# Editing a minibinder against 2-hydroxy-3-oxopropionate reductase

The target, bacterial 2-hydroxy-3-oxopropionate reductase: MAANLAREGFAVQSYDLKGNGSCNSIREAARGAEILITMLPDGDAVRDAVLSALPHLTAGCVVVDMSSSDPVGTRALGVVLESNGISFVDAPVSGAVVGARDATLAIMAGGEKSAFEKVRPVLEALGKSIFHVGPLGAGHAVKALNNYLGAAGTLAGFEALLIAQAFELDPKPMLEAINASTGRNSTTERKIARDILTGAYASGFKLSLMTKDVAIAAALAKDLKLKTPFLSETLRMWREAKKTLAKDADHSEIYKYQENLAKPRSAGARKNPAPSRGAASRRPKKSRRRRRST

The starting binder: MVDEKKFEEYLDEVLEMDLEELEKEFERRLKKYLETRKEEDYIFLVIVSAVLLHKKRGYSKEEIKKIAKKVMKKAIKFWEEHYQKKEE

Folding the sequences together gives this model.
Amino acid sequence: MAANLAREGFAVQSYDLKGNGSCNSIREAARGAEILITMLPDGDAVRDAVLSALPHLTAGCVVVDMSSSDPVGTRALGVVLESNGISFVDAPVSGAVVGARDATLAIMAGGEKSAFEKVRPVLEALGKSIFHVGPLGAGHAVKALNNYLGAAGTLAGFEALLIAQAFELDPKPMLEAINASTGRNSTTERKIARDILTGAYASGFKLSLMTKDVAIAAALAKDLKLKTPFLSETLRMWREAKKTLAKDADHSEIYKYQENLAKPRSAGARKNPAPSRGAASRRPKKSRRRRRST
Amino acid sequence: MVDEKKFEEYLDEVLEMDLEELEKEFERRLKKYLETRKEEDYIFLVIVSAVLLHKKRGYSKEEIKKIAKKVMKKAIKFWEEHYQKKEE
Repeated sequence: MAANLAREGFAVQSYDLKGNGSCNSIREAARGAEILITMLPDGDAVRDAVLSALPHLTAGCVVVDMSSSDPVGTRALGVVLESNGISFVDAPVSGAVVGARDATLAIMAGGEKSAFEKVRPVLEALGKSIFHVGPLGAGHAVKALNNYLGAAGTLAGFEALLIAQAFELDPKPMLEAINASTGRNSTTERKIARDILTGAYASGFKLSLMTKDVAIAAALAKDLKLKTPFLSETLRMWREAKKTLAKDADHSEIYKYQENLAKPRSAGARKNPAPSRGAASRRPKKSRRRRRST
Repeated sequence: MVDEKKFEEYLDEVLEMDLEELEKEFERRLKKYLETRKEEDYIFLVIVSAVLLHKKRGYSKEEIKKIAKKVMKKAIKFWEEHYQKKEE
């Protein structure tokens, strides 16, 4: 991001805990800044960094959080900033490493329109698709909802592939038909062919990061007191995959978790027949149907 | 109103500090908050940050008191809605 801003002629001061920035402290990076950008692991890190910088910010400075942060915590921090006369914009990004390098990111911005318009030139140096989606926190909310849809769609798409393989469908003509139909999503259009059928598992987006984004969506639903059982189940499955897969797993590796989950119980394991469900007299006619049809 | 009284007393104390004293107090409160992550330390940090910021910008003591008191009250309200939930 900093290199793209410098190429567009912005004066850039940066700080990073790993020492990759041009400055030695948050105070030094914030000094004289018209726009302070945060790109940090979570909303708690954003809060801590912004509070550290707060008494050093110039009048009219706009803080722009480009992290993936929780919407409610963003609004809470916004109350503090706005009460001090500091504008706050949430502007999370979508577009993998290639999008960041090529300045082609999708950016979903929340905040007051006047604050958004002030930072728009900076955002335009970083991305091609820039959306002002609502008040402060709306950008983080839309980003979390987008990744929930992607995460849920991935689970569904990979289950469909598992069924197709068990039924011995050729994945290539199947995906062609599905992608011409209403069942298509980013998983059927890209992930299955690129990562699963090749065995690459190399989307460039970590399973832990996808899980975090689904968790942001779930926390938002909980804060709004909405019952969202599919979101809850989606999060449960991604958390299970995170616990059973490598710490640095690519998010497409959730297919390995789902593949293992779909297998029959291991040899030697058996269930006690449920007494209420094991009554053979309920289904004698259906077993004769198998003899006739095959 | 008991929690607000100690914060208002703190506000009165930091309003009397010069810029050098405020810079030291800010760093002390920032360090304390980053160690504890507790509501009380957050509110103290927000108060001294607001006083320091607006004193640097040349606001009067009376203006700073109004601003910092407003920030304090809003911060208390929103901390309990969001940050306490996180601990549960």

All structures and binding changes described here are computed predictions, not experimental observations.

## Around target Arg47 and Pro55

Think of the first mutant, R37V+A75L+Y83F, as a predicted downgrade from the starting binder, which remained the template (the best design so far). Binder Leu75 packed against target Val80, which alanine had only grazed. However, Val37 could not keep the binder's salt bridge to target Asp48, and binder Phe83 lost tyrosine's contact with target Arg47. Those losses may have outweighed the added packing.

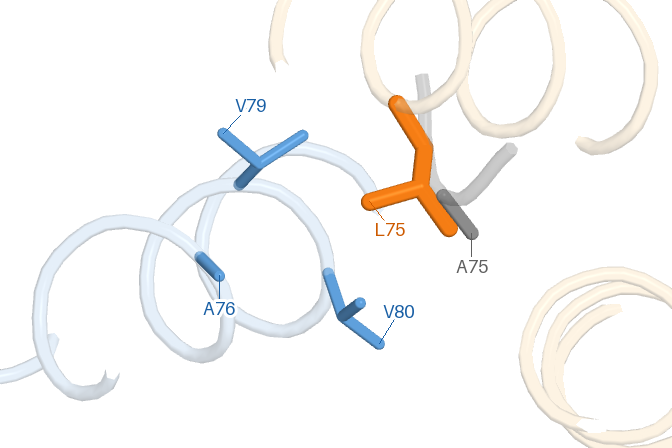
A75L near target Ala76, Val79 and Val80, with the old side chain gray, the new one orange and target residues blue. Here and below, any dashes link polar atoms that lie close in one sampled model; the description keeps to bonds found in a majority of the models.

All told, F26Y+Y33F+K56E+R57K was predicted to bind far more weakly, and the mutant could not be placed reliably. The edits altered the binder ring lying on target Ser52 and Pro55, and replaced hydrogen-bond partners of target Arg47, His56 and the nearby backbone. Any of these could have mattered.

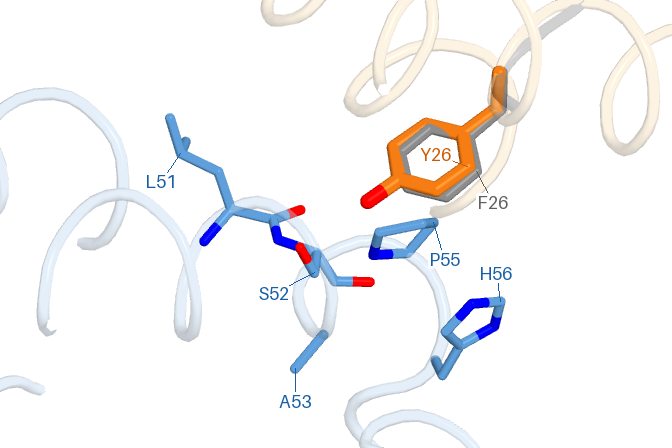
F26Y near target Leu51, Ser52 and Pro55, with the mutant laid onto the template's pose.

As a result of L53I, predicted affinity was lost. This helix 3 side chain still met target Pro55 and Asn84, but binder His54 and Lys56 lost their respective hydrogen bonds to target Asn84 and His56. Isoleucine branches closer to the backbone than leucine, which may have displaced its neighbours.

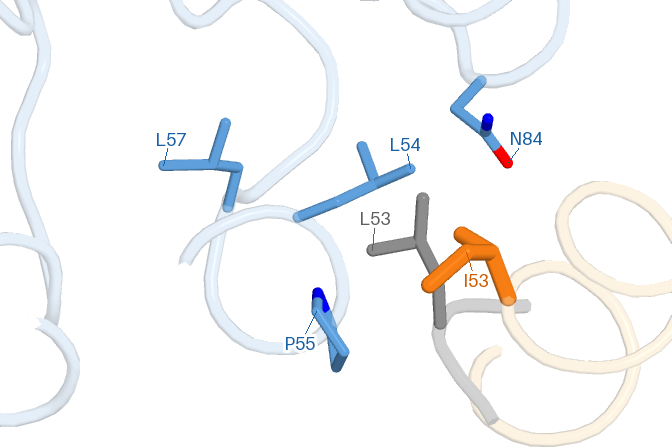
L53I beside target Leu54, Pro55, Leu57 and Asn84.

What Y42F+Y83Q+K85R did, basically, was reduce predicted binding. Binder Phe42 stayed on target Leu51 and added target Arg47, while position 85 remained peripheral. Binder Gln83 lost the packing its tyrosine had made against target Arg47, a plausible source of the decline.

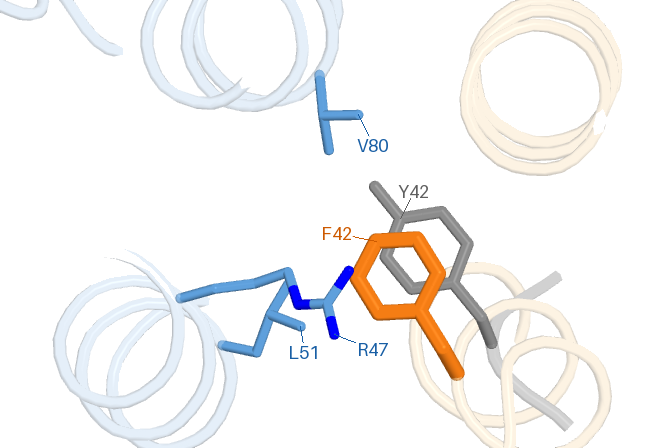
Y42F among target Arg47, Leu51 and Val80.

E23L+R37Y+V46I+S49T rendered the binder far less potent in the prediction. Its salt bridges to target Arg27 and Asp48 disappeared with the charges at positions 23 and 37, although binder Tyr37 hydrogen-bonded to that aspartate. Binder Ile46 stayed on target Val80, and binder Thr49 pressed against target Leu54. Lost charge pairing and crowding were both possible causes.

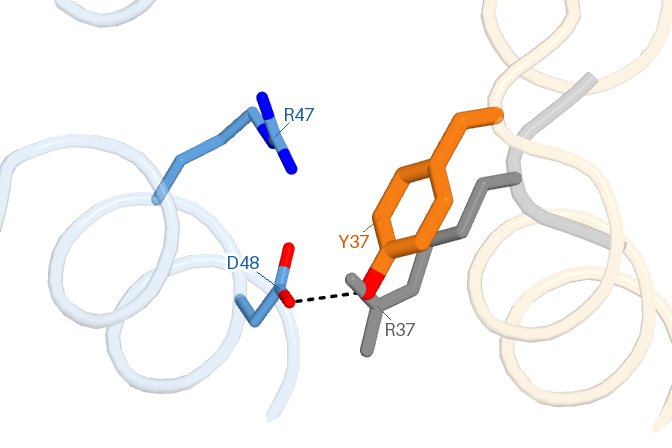
R37Y beside target Arg47 and Asp48.

Next to the template, L52Q+R57I+A75G was predicted to bind far worse, and in a different pose. Binder Leu52 had covered target Pro55, and binder Arg57 had hydrogen-bonded to the backbone of target Leu57 and Thr58. None of the new residues held a steady contact, and glycine may also have loosened helix 4.

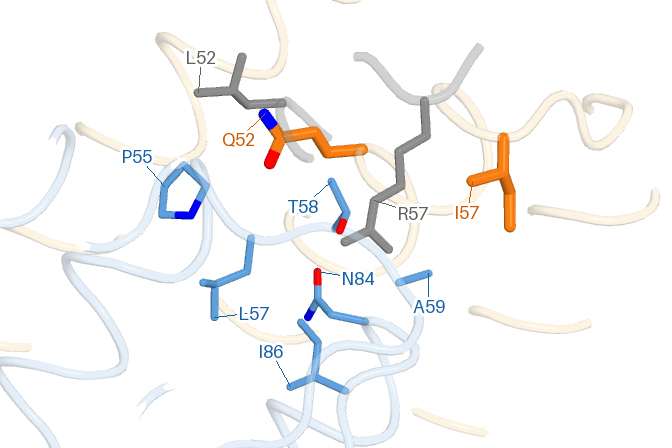
R57I and L52Q near target Pro55, Leu57, Thr58 and Ala59.

## Around target Leu51 and Ser83

Think of Y42K as a large downgrade to modelled binding. Binder Tyr42 had rested on target Leu51, whereas the lysine met target Val79 in a shifted pose that lacked the salt bridge to target Arg27. A flexible, charged chain was probably a poor substitute for a ring on this nonpolar surface.

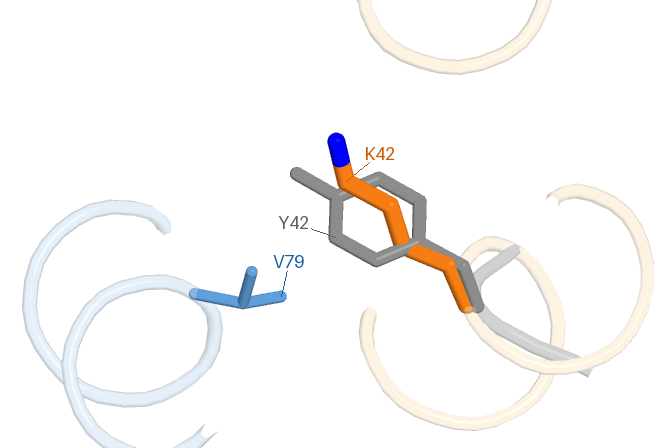
Y42K near target Val79, with the old binder laid onto the new pose.

All told, K56T+V71R+F78Y+K85N was expected to bind far more weakly, and no trustworthy pose emerged. In the template, Lys56 had hydrogen-bonded to target Pro55 and His56, while the binder's Val71 and Phe78 lay along target Ser83, Val79 and Ala76. The loss could not be assigned to one edit.

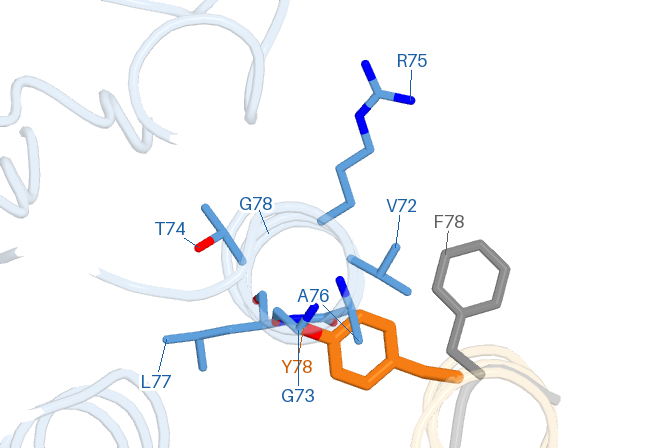
F78Y near target Val72, Arg75 and Ala76, with the mutant laid onto the template's pose.

As a result of S49R alone, much predicted affinity was lost, along with any dependable pose. Binder Ser49, in helix 3, had only brushed target Leu54 and Pro55. Such light contact need not mean spare room: a long, charged arginine probably could not fit there.

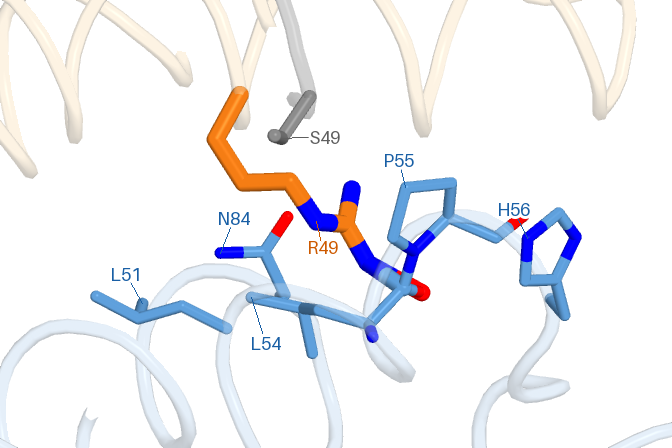
S49R near target Leu51, Leu54 and Pro55.

What F26H did was boost predicted binding, and this mutant became the template. In helix 2, the histidine kept phenylalanine's packing on target Ser52 and Pro55 and added a hydrogen bond to the backbone of target Leu51. A ring with polar nitrogens apparently suited this spot, even though binder Lys56 lost its bond to the target backbone.

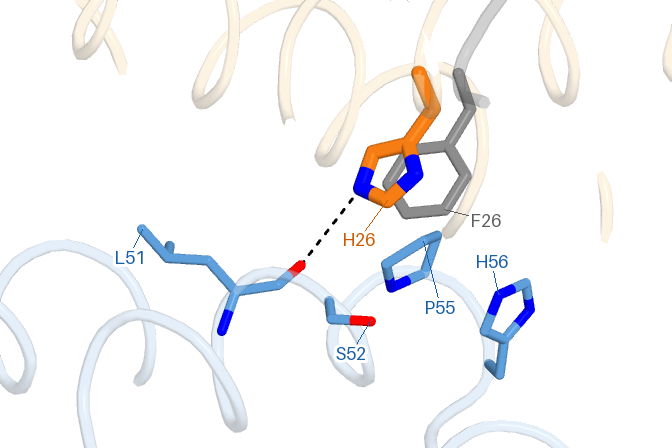
F26H beside target Leu51, Ser52, Pro55 and His56.

V71P rendered the binder far less potent in the model. Proline still touched target Ser83, as valine had, but binder Phe78 left target Arg75 and binder Arg57 lost its bond to target Thr58. Proline lacks the backbone hydrogen a helix relies on, so it probably distorted helix 4.

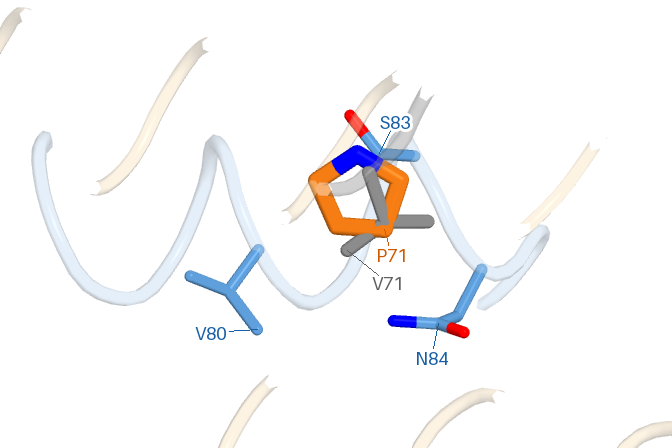
V71P near target Val80, Ser83 and Asn84.

## Binder helix 3 and target Asn84

Next to the template, L34M+V46I+H54N was predicted to bind better, and all three edits were carried forward. The new residues kept their respective target partners, Asp48, Val80 and Asn84, the last through a hydrogen bond. Nearby, binder Leu53 gained packing on target Leu54, and binder Arg57 moved its backbone hydrogen bond from target Leu57 to target Asn84. This suggested a subtly improved fit, with no single edit identifiable as the cause.

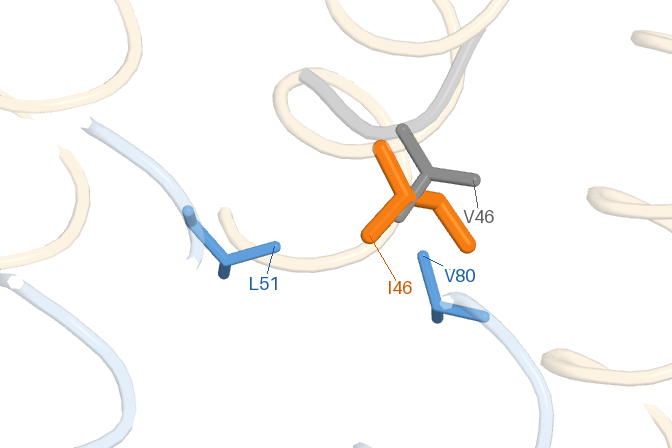
V46I near target Leu51 and Val80.

Think of D18S+S49G+A50S+A75S as a predicted upgrade, which became the next template. Binder Ser50 hydrogen-bonded to target Asn84, which alanine had hardly reached. The binder's Gly49 and Ser75 only skimmed the surface, and its loop residue Ser18 held no steady contact. Binder Ile46 gained packing on target Leu51, perhaps because glycine let helix 3 settle closer.

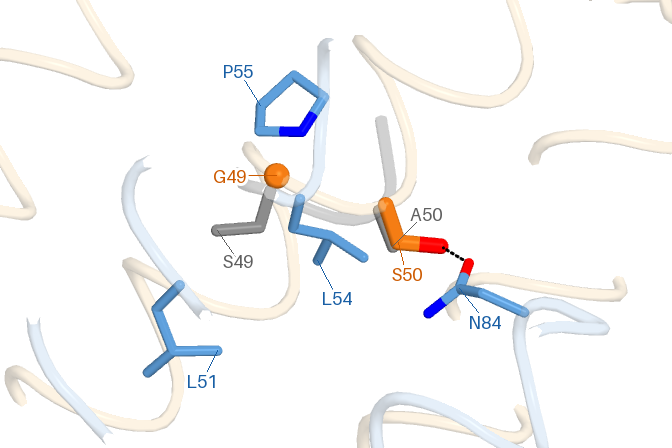
S49G and A50S near target Leu51, Leu54, Pro55 and Asn84.

All told, L52V+L53M+R57V was predicted to bind about the same, so the template stayed. Binder Val52 still covered target Pro55, and binder Met53 reached further than leucine, onto target Leu57, Thr58 and Ile86. Binder Val57 lost arginine's bond to the backbone of target Asn84, possibly cancelling that gain.

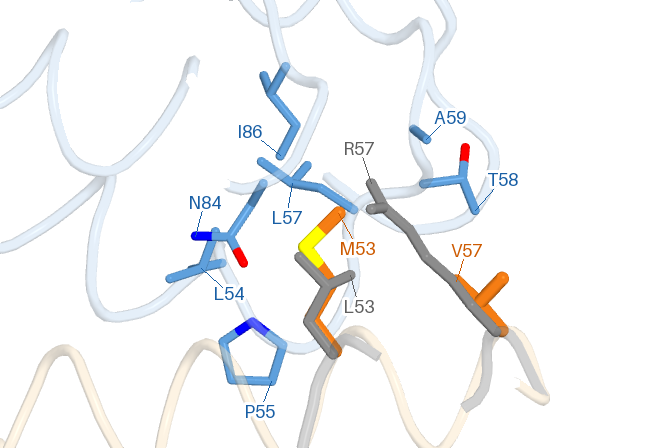
L53M and R57V near target Pro55, Leu57, Thr58, Asn84 and Ile86.

## Around target Asp48 and Ala76

As a result of M34R+Y42W+R57K, predicted affinity was neither clearly gained nor lost, and the edits were not kept. Binder Arg34 added a salt bridge to target Asp48, and binder Trp42 spread onto target Ala76, Leu77 and Val80. Against that, binder Lys57 traded the bond to target Asn84 for contact with target Ala59, and packing elsewhere thinned. The changes seemed to offset one another.

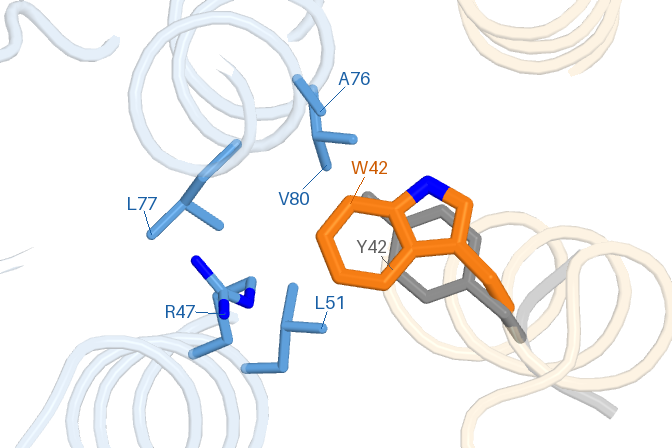
Y42W among target Arg47, Leu51, Ala76, Leu77 and Val80.

What G49Q+K56V+K74E+F78W did was sharply reduce predicted binding. Binder Gln49 bonded to the backbone of target Leu51 while binder His26 lost its own bond there, suggesting competition for a tight space. Binder Val56 gave up the bond to target His56, and binder Glu74 exchanged packing on target Val79 for a hydrogen bond to target Ser83. The tryptophan kept phenylalanine's partners.

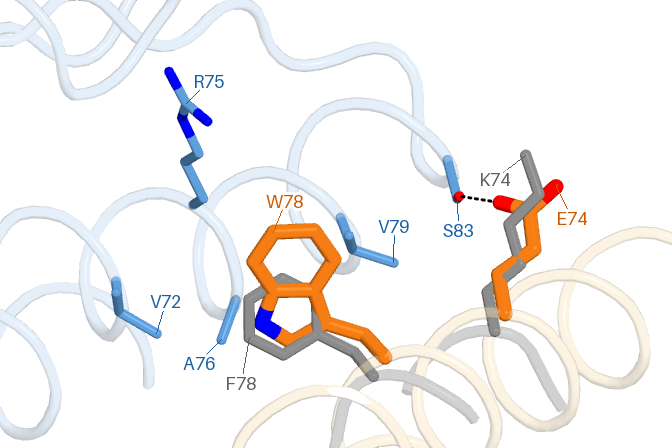
F78W and K74E along target Val72, Arg75, Ala76, Val79 and Ser83.

M34K+R37K+S50A rendered the binder neither appreciably more nor less potent in the prediction, leaving the template unchanged. Both lysines preserved the earlier contacts with target Asp48, including the salt bridge from binder position 37. Binder Ala50 lost the hydrogen bond to target Asn84, hinting that this bond was dispensable, at least alongside the lysines.

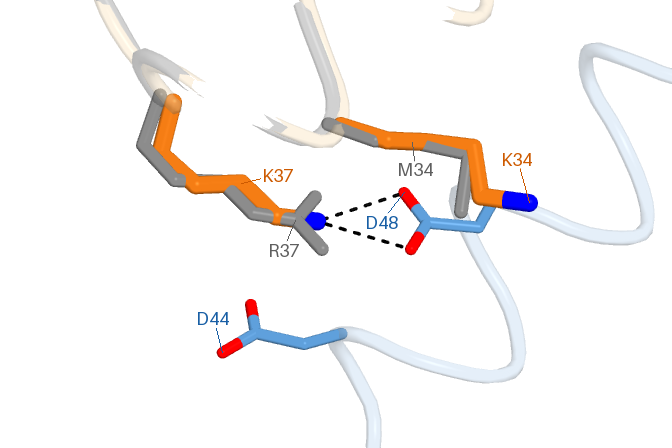
R37K and M34K near target Asp44 and Asp48.

## The interface as a whole

The best design carried D18S+F26H+L34M+V46I+S49G+A50S+H54N+A75S. It was predicted to bind far better than the starting binder, with a confidently modelled interface.

Its sequence: MVDEKKFEEYLDEVLEMSLEELEKEHERRLKKYMETRKEEDYIFLIIVGSVLLNKKRGYSKEEIKKIAKKVMKKSIKFWEEHYQKKEE

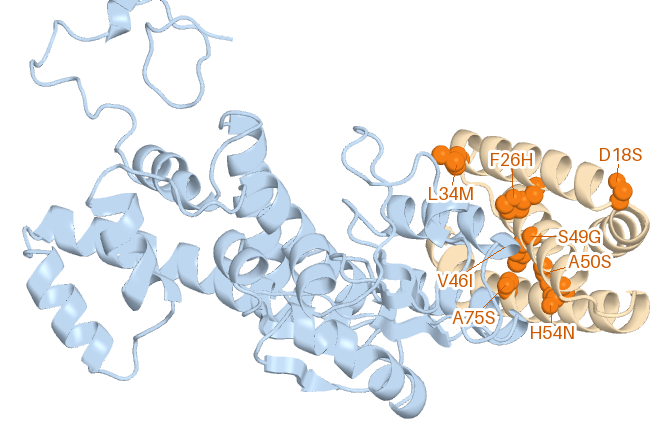
The final complex, with the target pale blue, the binder pale orange and side chains that differ from the start as orange spheres.

The predictions favored a largely nonpolar centre, with binder Tyr42, Leu45, Ile46, Leu52 and Leu53 covering target Leu51, Leu54, Pro55 and Val80. Binder Val71 and Phe78 extended the packing along the target helix from Val72 to Ser83. Histidine at binder position 26, which both packed and hydrogen-bonded, gave the only gain traceable to a single edit.

Around that centre, the favored designs kept a positive charge at binder position 37 for target Asp48, lysine at 56 for target His56, and a hydrogen-bonding side chain at 54 for target Asn84. They also kept an aromatic ring at binder position 42 and a tiny residue at 49. The predictions argued against bulk at 49, lysine at 42, isoleucine at 53 and proline at 71, and extra contacts brought no clear benefit when existing ones were lost alongside them.